Designing a minibinder against an archaeal sigma-70 region 4 protein

The target is an RNA polymerase sigma factor 70 region 4 type 2 domain-containing protein from Candidatus Woesearchaeota, possibly just one domain of it: MLNNTPYKEILFSRLKSLSKPEKIEVVSFLTEQLKENVLPVFIFKNNSLSALETIVKYLKEEHNLSYAEISRLLNRSSKTIWITYQRAKKKMPKKLKGKSDIFIPVEIFQNRKFSVLENLVSYLKQEQSISYKEIAKLINRNYRTVLTVYRRFRKKNE

The starting binder has 66 residues in three helices: SEERFKKIYREIMNKAMRLAQELKESGGSNEKLLDKALIILIALEYIEEGGDPDEAVEFAEKMLKQ

In silico complex, binder last:
């Protein structure tokens, strides 16, 4: 019937005609999908958990992901994820709370060539163009630790 | 440049998440915030489909305002 109608024009027409309830549903769906793939930077400020424990706790508790789903997202065995979560829950029973203007794609932690902290610092430095001093503040580490981690990342990436 | 395009994408991604937070704080039904969030989320989809990151927000605004 509309054999030559551009697919883009059909999508455009529907977007313009969304009712308020439909807008709420679409935004909720798209943001929920995006949320499952990002981490707010504030979670790394805590003093109780390792970086990996922090990530696993957040994904498990805030997005209710299964151990299998987290295993796939982080490129780590389900057994490792389960153990990591048990340790995190014991160390910090309360949920991680806060707000952020900066979000980290979960996928950066799939690359096992680099430590969790190396991937985190390199992302903030390279893709967000954040200074070492500000990175240290964002993730609650001293400046020299951040500098050392990033230099280690650079050396491995050679 | 590819590096510049990645940075623009990450800025738009961060904006989408910030708008989602604001929308949640306002009760989830503020229509101005809904429209802003939809524009930014469509801009992300445009880039993911191969669109020019420099044009993404304008494209999305045009799609929703027209």
């Amino acid at each position: 019937m509309l054999n030559n109608t551009p697919y883009k024009e059909i999508l455009f027409s529907r977007l313009k005609s969304l009712s308020k309830p439909e807008k709420i549903e679409v935004v909720s769906f798209l943001t929920e999908q995006l949320k499952e793939n990002v981490l707010p930077v504030f979670i790394f400020k805590n003093n109780s958990l390792s970086a990996l424990e922090t990530i696993v706790k957040y994904l498990k508790e805030e997005h209710n992901l299964s151990y299998a789903e987290i295993s796939r997202l982080l490129n780590r065995s389900s057994k490792t994820i389960w153990i990591t979560y048990q340790r995190a829950k014991k160390k910090m029973p309360k949920k991680l709370k806060g707000k952020s203007d900066i979000f980290i794609p979960v996928e950066i932690f799939q690359n096992r060539k680099f430590s969790v902290l190396e991937n985190l610092v390199s992302y903030l430095k390279q893709e967000q163009s954040i200074s070492y001093k500000e990175i240290a503040k964002l993730i609650n580490r001293n400046y020299r630790t951040v500098l050392t981690v990033y230099r280690r990342f650079r050396k491995k990436n050679e | 440049s590819e590096e510049r395009f990645k940075k623009i994408y990450r800025e738009i991604m961060n904006k989408a998440m910030r708008l989602a937070q604001e929308l949640k704080e306002s009760g989830g039904s503020n229509e101005k915030l809904l429209d802003k969030a939809l524009i930014i989320l469509i801009a992300l989809e445009y880039i993911e489909e191969g669109g020019d990151p420099d044009e993404a927000v304008e494209f999305a605004e045009k799609m929703l305002k027209q």

The site centres on a largely hydrophobic target surface. Binder helix 1 lies against the target's Leu34, Val38, Phe103 and Pro105, and reaches its Glu107 and Glu127. Helix 2 covers target Val26, Val27, Leu30 and Thr31, with Lys23 at the edge, while helix 3 meets target Phe12 and Leu15.

All structures and binding outcomes here are computed, and none comes from an experiment. Each round mutates the parent, meaning the best design so far, and is compared with it. Mutations always refer to the binder.

1. We begin with p.Met17Gly, p.Glu25Arg and p.Leu41Glu. Binder Met17 packs against target Leu34, Lys35, Val38 and Phe103, Glu25 forms a salt bridge with target Lys99, and Leu41 covers target Val27, Leu30 and Thr31. Predicted binding is greatly reduced, and no reliable complex emerges. Removing a packing side chain, reversing a charge and putting an acid on a hydrophobic patch could each contribute.

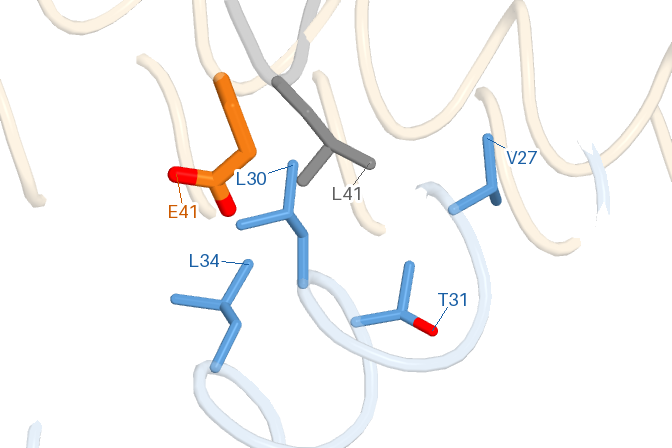
Mutation p.Leu41Glu, overlaid on the parent's pose near target Val27, Leu30 and Thr31, with the old side chain gray, the new one orange and target residues blue. These views use one predicted model apiece and draw its polar contacts as dashes; the description keeps to bonds found in a majority of the models.

2. Next come p.Arg10Lys, p.Arg18Gly and p.Leu41Gln. Binder Arg10 rests on target Pro105 and Tyr123 and pairs with Glu107 and Glu127. Binder Arg18 hydrogen-bonds to the backbone of target Asp101, and Leu41 covers the Val27 patch. Predicted binding is sharply reduced, with the binder's placement uncertain. Lysine lacks arginine's flat, multiply bonding tip, and glycine may loosen the helix.

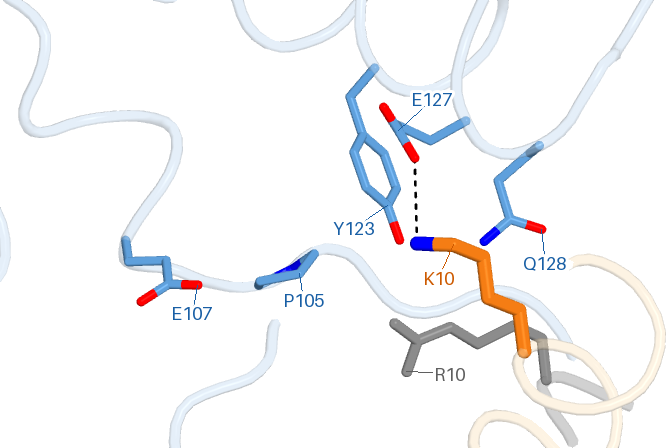
Mutation p.Arg10Lys beside target Pro105, Glu107, Tyr123 and Glu127.

3. This round combines p.Ala16Val, p.Gly28Asn and p.Leu38Met. Binder Ala16 and Gly28 only graze target Leu34 and Ile24 respectively, whereas Leu38 sits against target Val26 and Val27. The result is a large reduction in predicted binding. Without a trustworthy structure, we cannot tell whether the interface or the binder's own packing suffers.

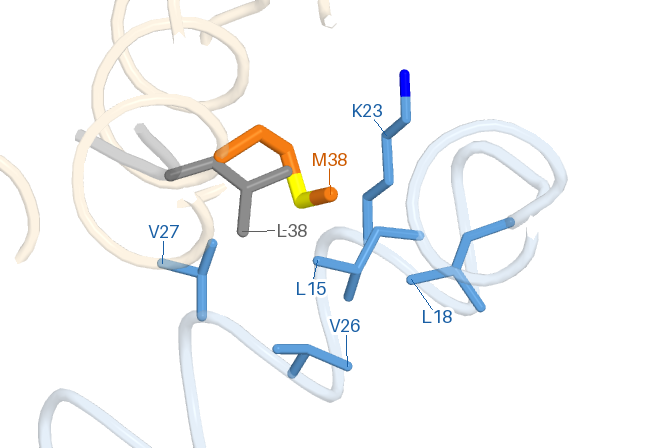
Mutation p.Leu38Met near target Leu15, Val26 and Val27.

4. Two chemically modest mutations follow, p.Ala16Ser and p.Asp35Glu. Binder Ala16 lies at the fringe of target Leu34, and Asp35 forms a salt bridge with target Lys23. Predicted binding is strongly reduced, and the docking is unresolved. Serine favors helices less than alanine does, and glutamate may misplace the charge, but neither explanation is tested alone.

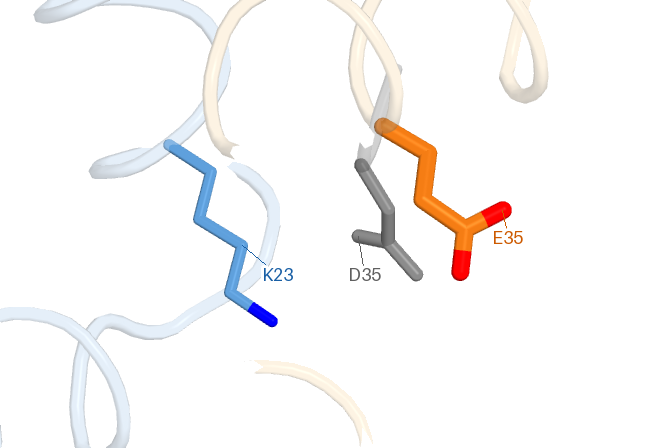
Mutation p.Asp35Glu beside target Lys23.

5. Consider p.Glu25Asp with p.Leu41Tyr. In the parent, these positions pair with target Lys99 and cover target Val27, Leu30 and Thr31, respectively. Predicted binding is essentially unchanged, so the parent stays. Binder Asp25 keeps the salt bridge. Tyr41 trades target Val27 for Leu34 and hydrogen-bonds to Thr31, while helix 1 loses some packing. Gains and losses may cancel.

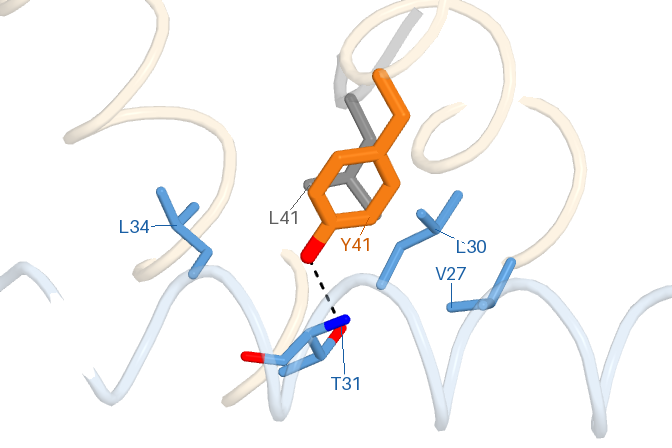
Mutation p.Leu41Tyr among target Val27, Leu30, Thr31 and Leu34.

6. Here p.Asp35Gly accompanies p.Ile42Leu. Binder Asp35 pairs with target Lys23, and Ile42 touches target Leu15. Predicted binding is reduced by a wide margin. Binder Leu42 still reaches target Leu15, but Leu64 no longer does, and Gly35 makes no lasting contact. Losing a salt bridge while placing flexible glycine in a helix is a plausible cause.

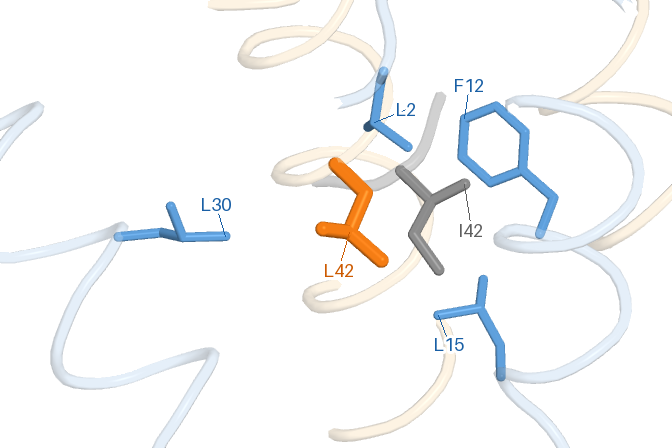
Mutation p.Ile42Leu near target Phe12, Leu15 and Leu30.

7. The mutations are p.Leu34Thr and p.Gln66Asp. Binder Leu34 nestles against target Lys20, Ile24 and Val27, while the terminal Gln66 just brushes target Lys16. Predicted binding is heavily reduced, leaving no dependable arrangement of the chains. Threonine, shorter and more polar than leucine, probably covers this patch poorly.

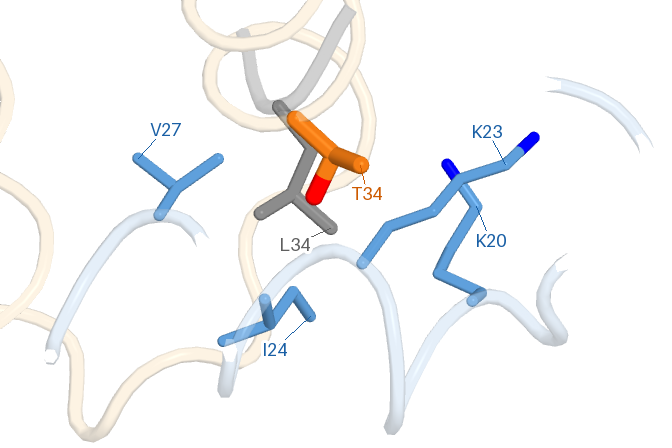
Mutation p.Leu34Thr facing target Lys20, Ile24 and Val27.

8. Now p.Arg10Lys joins p.Glu25Met and p.Ser29Met. Binder Arg10 bridges target Glu107 and Glu127, Glu25 pairs with target Lys99, and the Ser29 backbone hydrogen-bonds to target Lys20. Again predicted binding is greatly reduced, and the pose is indeterminate. Methionine cannot form the Lys99 salt bridge, and both designs carrying binder Lys10 fare badly, though each has other mutations.

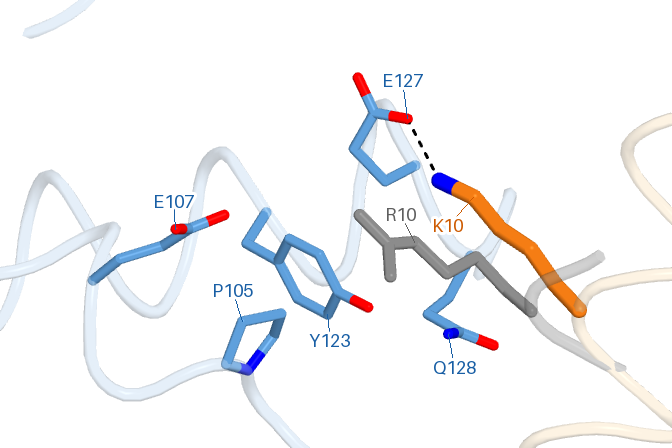
Mutation p.Arg10Lys with target Glu107, Tyr123 and Glu127.

9. Three larger side chains arrive with p.Met17Tyr, p.Ala20Asn and p.Glu25Tyr. Binder Met17 occupies the target patch around Val38 and Phe103, Ala20 touches target Thr31, and Glu25 pairs with target Lys99. Predicted binding is much reduced. Tyr17 keeps methionine's partners and adds a hydrogen bond to the target Lys35 backbone, and Asn20 still meets Thr31. However, the Lys99 bridge disappears and binder Met13 loses target Phe103 and Pro105, suggesting that added bulk shifts helix 1.

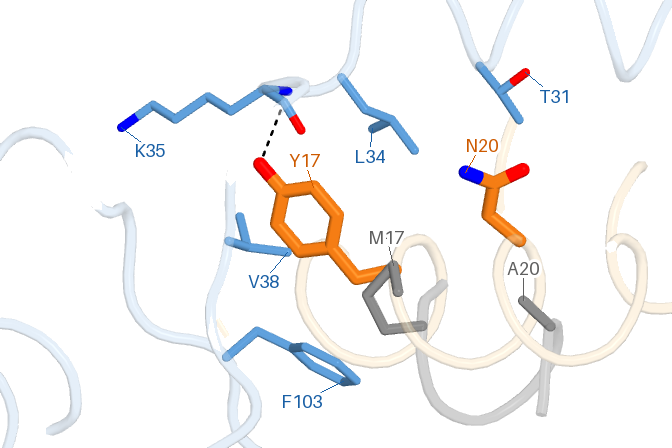
Mutations p.Met17Tyr and p.Ala20Asn near target Thr31, Lys35, Val38 and Phe103.

10. Three binder leucines change through p.Leu34Tyr, p.Leu38Ile and p.Leu64Phe. The first touches target Lys20, Ile24 and Val27, the second Val26 and Val27, and the third Leu15. A steep reduction in predicted binding follows, with no credible docking. All three replacements retain nonpolar surface, so shape may be the difficulty.

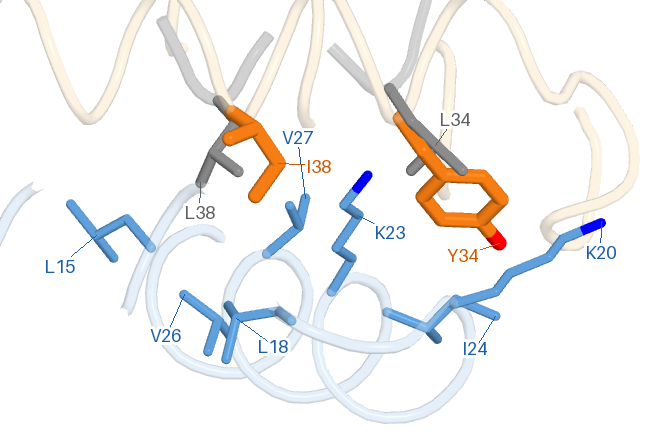
Mutations p.Leu34Tyr and p.Leu38Ile near target Lys20, Ile24, Val26 and Val27.

11. This round applies p.Met17Phe, p.Leu34Tyr and p.Leu41Asp. Binder Met17 lies against target Val38 and Phe103, while Leu34 and Leu41 share target Val27. Predicted binding is severely reduced, and the complex is poorly defined. The rings may crowd the interface, and aspartate would pay heavily to shed water beside hydrophobic residues.

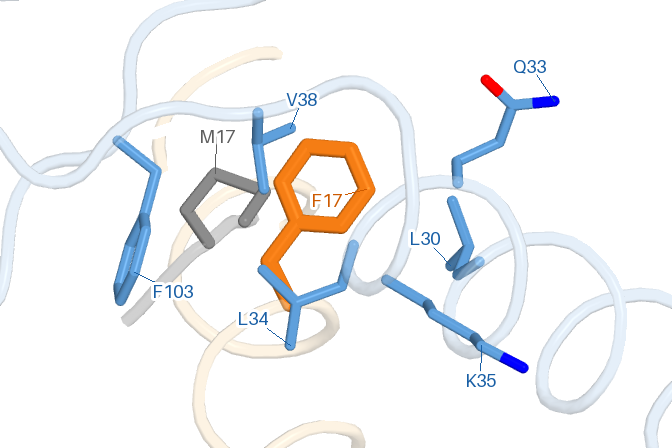
Mutation p.Met17Phe near target Leu34, Val38 and Phe103.

12. Take p.Leu23Phe with p.Leu38Ile. Binder Leu23 makes only glancing contact with target Val27, while Leu38 packs against both Val26 and Val27. Predicted binding is greatly reduced, and the binder finds no convincing position. Isoleucine branches closer to the backbone than leucine and may fit less well, although the new ring could also interfere.

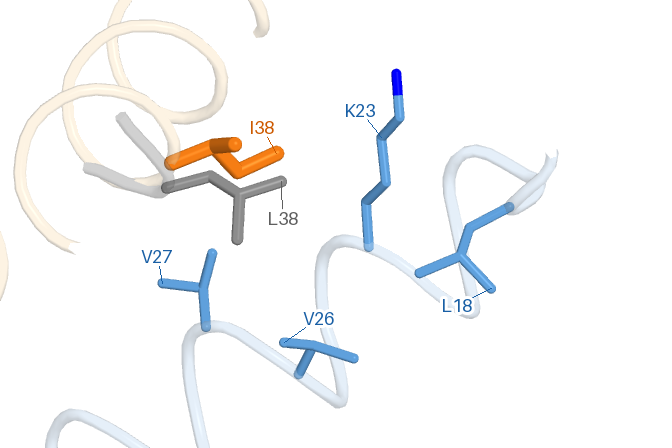
Mutation p.Leu38Ile beside target Lys23, Val26 and Val27.

13. We turn to p.Glu25Gln, p.Asp35Trp and p.Leu41Ile. The two binder acids pair with target Lys99 and Lys23 respectively, and Leu41 covers target Val27, Leu30 and Thr31. Predicted binding is drastically reduced, with no reliable structure to inspect. Removing both salt bridges could account for this, so isoleucine cannot be judged separately.

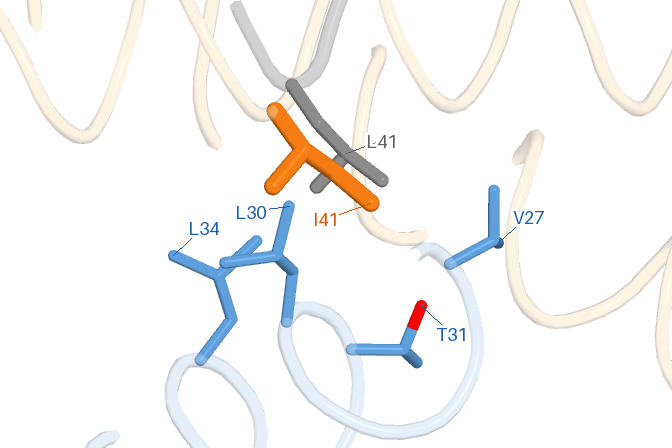
Mutation p.Leu41Ile near target Val27, Leu30 and Thr31.

14. Helix 1 receives p.Arg10Tyr and p.Met17Leu. Binder Arg10 contacts target Pro105, Tyr123, Glu107 and Glu127, and Met17 touches target Leu34, Lys35, Val38 and Phe103. Predicted binding is improved, and this design becomes the parent. Tyr10 packs against target Pro105, Tyr123 and Glu127 and hydrogen-bonds to Glu107. Leu17 keeps the three hydrophobic partners, and binder Asn14 gains a hydrogen bond to target Tyr123. A flat side chain with a polar tip may matter more than charge at position 10, though either mutation could supply the gain.

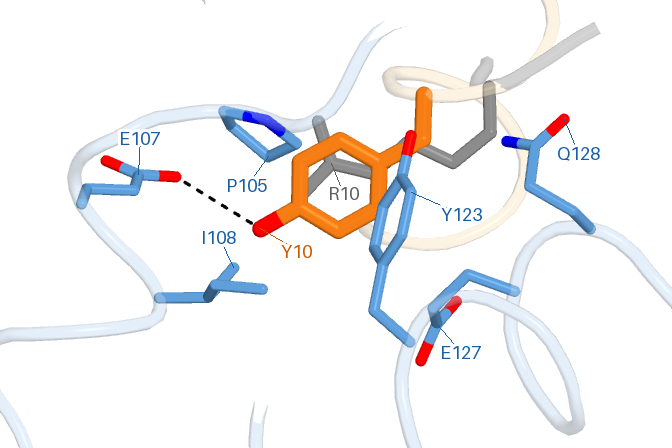
Mutation p.Arg10Tyr among target Pro105, Glu107, Tyr123 and Glu127.

15. Next are p.Ser29Lys, p.Ile40His and p.Ile42Val. The binder Ser29 backbone bonds to target Lys20, Ile40 has no persistent target contact, and Ile42 now touches target Phe12 and Leu15. Predicted binding is improved, so all three are carried forward. Each position keeps its previous contact pattern, but binder Leu38 and Met63 gain target Leu15, and Glu45 gains a salt bridge to target Lys8. The smaller valine may let helix 2 settle closer, although its effect is not isolated.

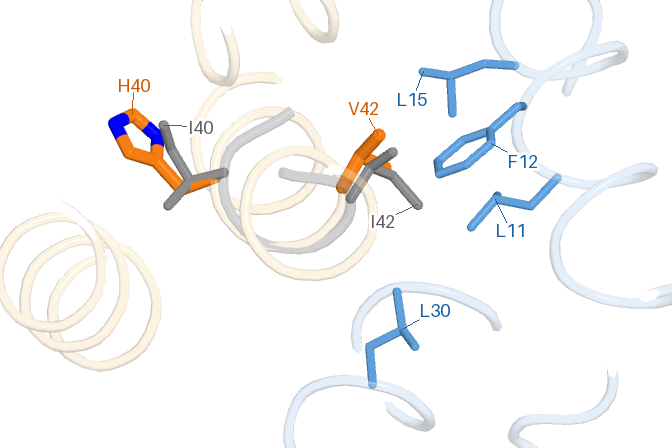
Mutations p.Ile42Val and p.Ile40His, with target Leu11, Phe12, Leu15 and Leu30.

16. This parent receives p.Leu17Val and p.Glu45Phe. Binder Leu17 touches target Leu34, Val38 and Phe103, while Glu45 pairs with target Lys8 and lies against Phe12 and Leu30. Predicted binding is greatly reduced. Val17 no longer reaches target Val38, and Phe45 retains only Phe12. Shorter reach and a lost salt bridge probably both contribute.

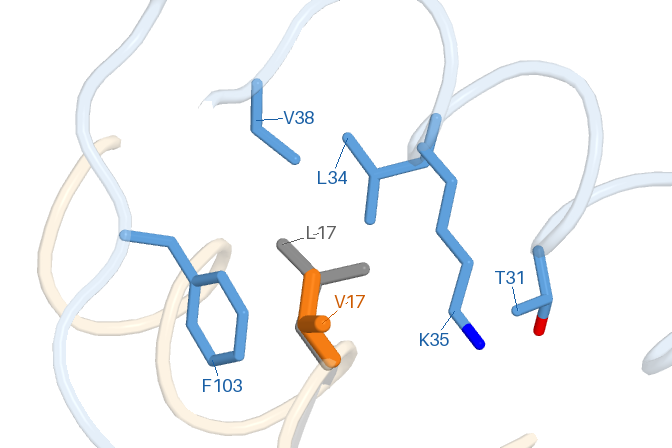
Mutation p.Leu17Val near target Leu34, Val38 and Phe103.

17. Here p.Leu17Met restores the starting residue alongside p.Leu23Met and p.Leu41His. Binder Leu17 sits on the target's Val38 patch, Leu23 skims target Val27, and Leu41 covers Val27 and Leu30. Predicted binding is reduced. Met17 regains target Lys35 and Met23 packs on Val27. Like tyrosine earlier, His41 exchanges target Val27 for Leu34 and hydrogen-bonds to Thr31. Histidine may bury less comfortably there, or the reversion may undo an earlier gain.

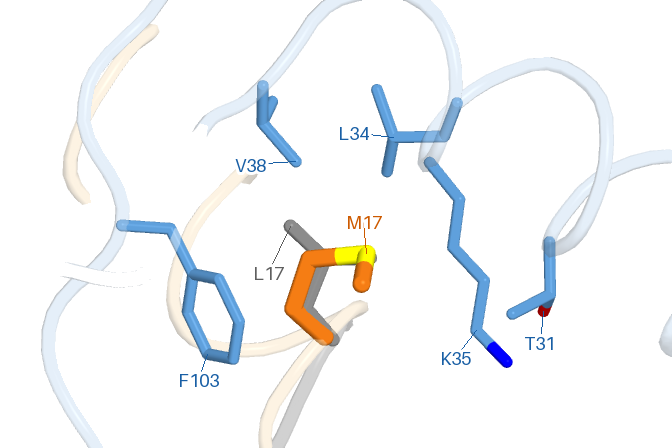
Mutation p.Leu17Met beside target Leu34, Lys35, Val38 and Phe103.

18. The mutations are p.Leu38Ile, p.Val42Leu and p.Gln66Met. Binder Leu38 spans target Leu15, Lys23, Val26 and Val27, Val42 touches target Phe12 and Leu15, and the Gln66 backbone bonds to target Lys16. The outcome is reduced predicted binding. Leu42 adds target Leu11 and Met66 keeps the backbone bond, but Ile38 loses Leu15 and Val26, and binder Glu49 loses its bridge to target Lys8. Helix 2 may sit less snugly.

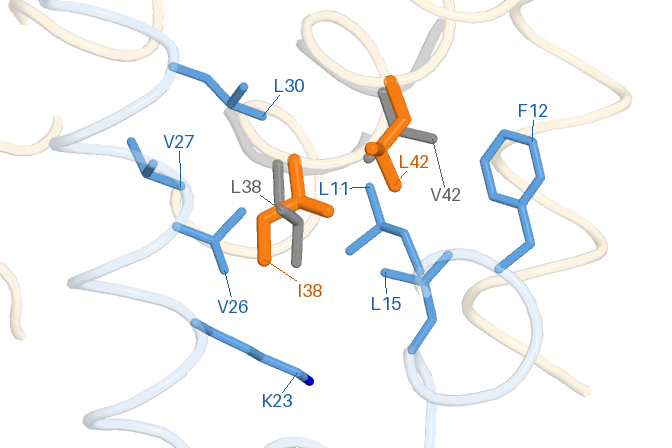
Mutations p.Leu38Ile and p.Val42Leu near target Leu11, Phe12, Leu15, Val26 and Val27.

19. This round pairs p.Lys6His with p.Leu38Ile. Binder Lys6 scarcely meets target Glu127, while Leu38 spans target Leu15, Lys23, Val26 and Val27. Predicted binding is reduced. His6 remains peripheral, and Ile38 again loses target Val26. This is the clearest hint that leucine's shape suits position 38, although the second mutation prevents certainty.

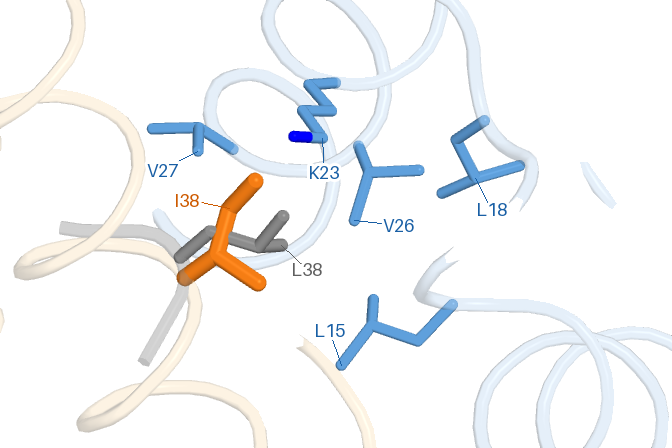
Mutation p.Leu38Ile near target Leu15, Lys23, Val26 and Val27.

The best design comes from round 15 and carries p.Arg10Tyr, p.Met17Leu, p.Ser29Lys, p.Ile40His and p.Ile42Val. Its modelled interface is confident, and its predicted binding is greatly improved over the start.

Its sequence is: SEERFKKIYYEIMNKALRLAQELKESGGKNEKLLDKALIHLVALEYIEEGGDPDEAVEFAEKMLKQ

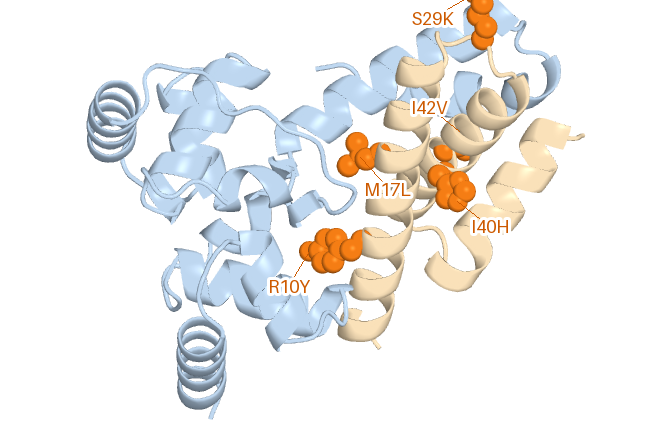
The final complex, with the target pale blue, the binder pale orange and side chains that differ from the start as orange spheres.

What does this target want? Mutations always come in groups, so the lessons are inferences. On binder helix 1, the predictions favor tyrosine at 10, packing on target Pro105 and Tyr123 and bonding to Glu107, together with leucine at 17 against target Leu34, Val38 and Phe103. Binder Met13 and Asn14 support this region through packing and hydrogen bonds.

On helix 2, they favor leucines at 34, 38 and 41 around target Val27, with a compact valine at 42 against target Phe12 and Leu15. Tyrosine at 41 appears tolerated. Around this hydrophobic centre, they favor binder acids facing target lysines: position 25 with Lys99, 35 with Lys23, and 45, 48 and 49 with Lys8.

The predictions disfavor designs that remove those salt bridges, put an acid at binder position 41, shorten or add rings at 17 and 34, or place lysine at 10 or isoleucine at 38. Matching side-chain shape appears to count for more than simply adding bulk or another hydrogen bond.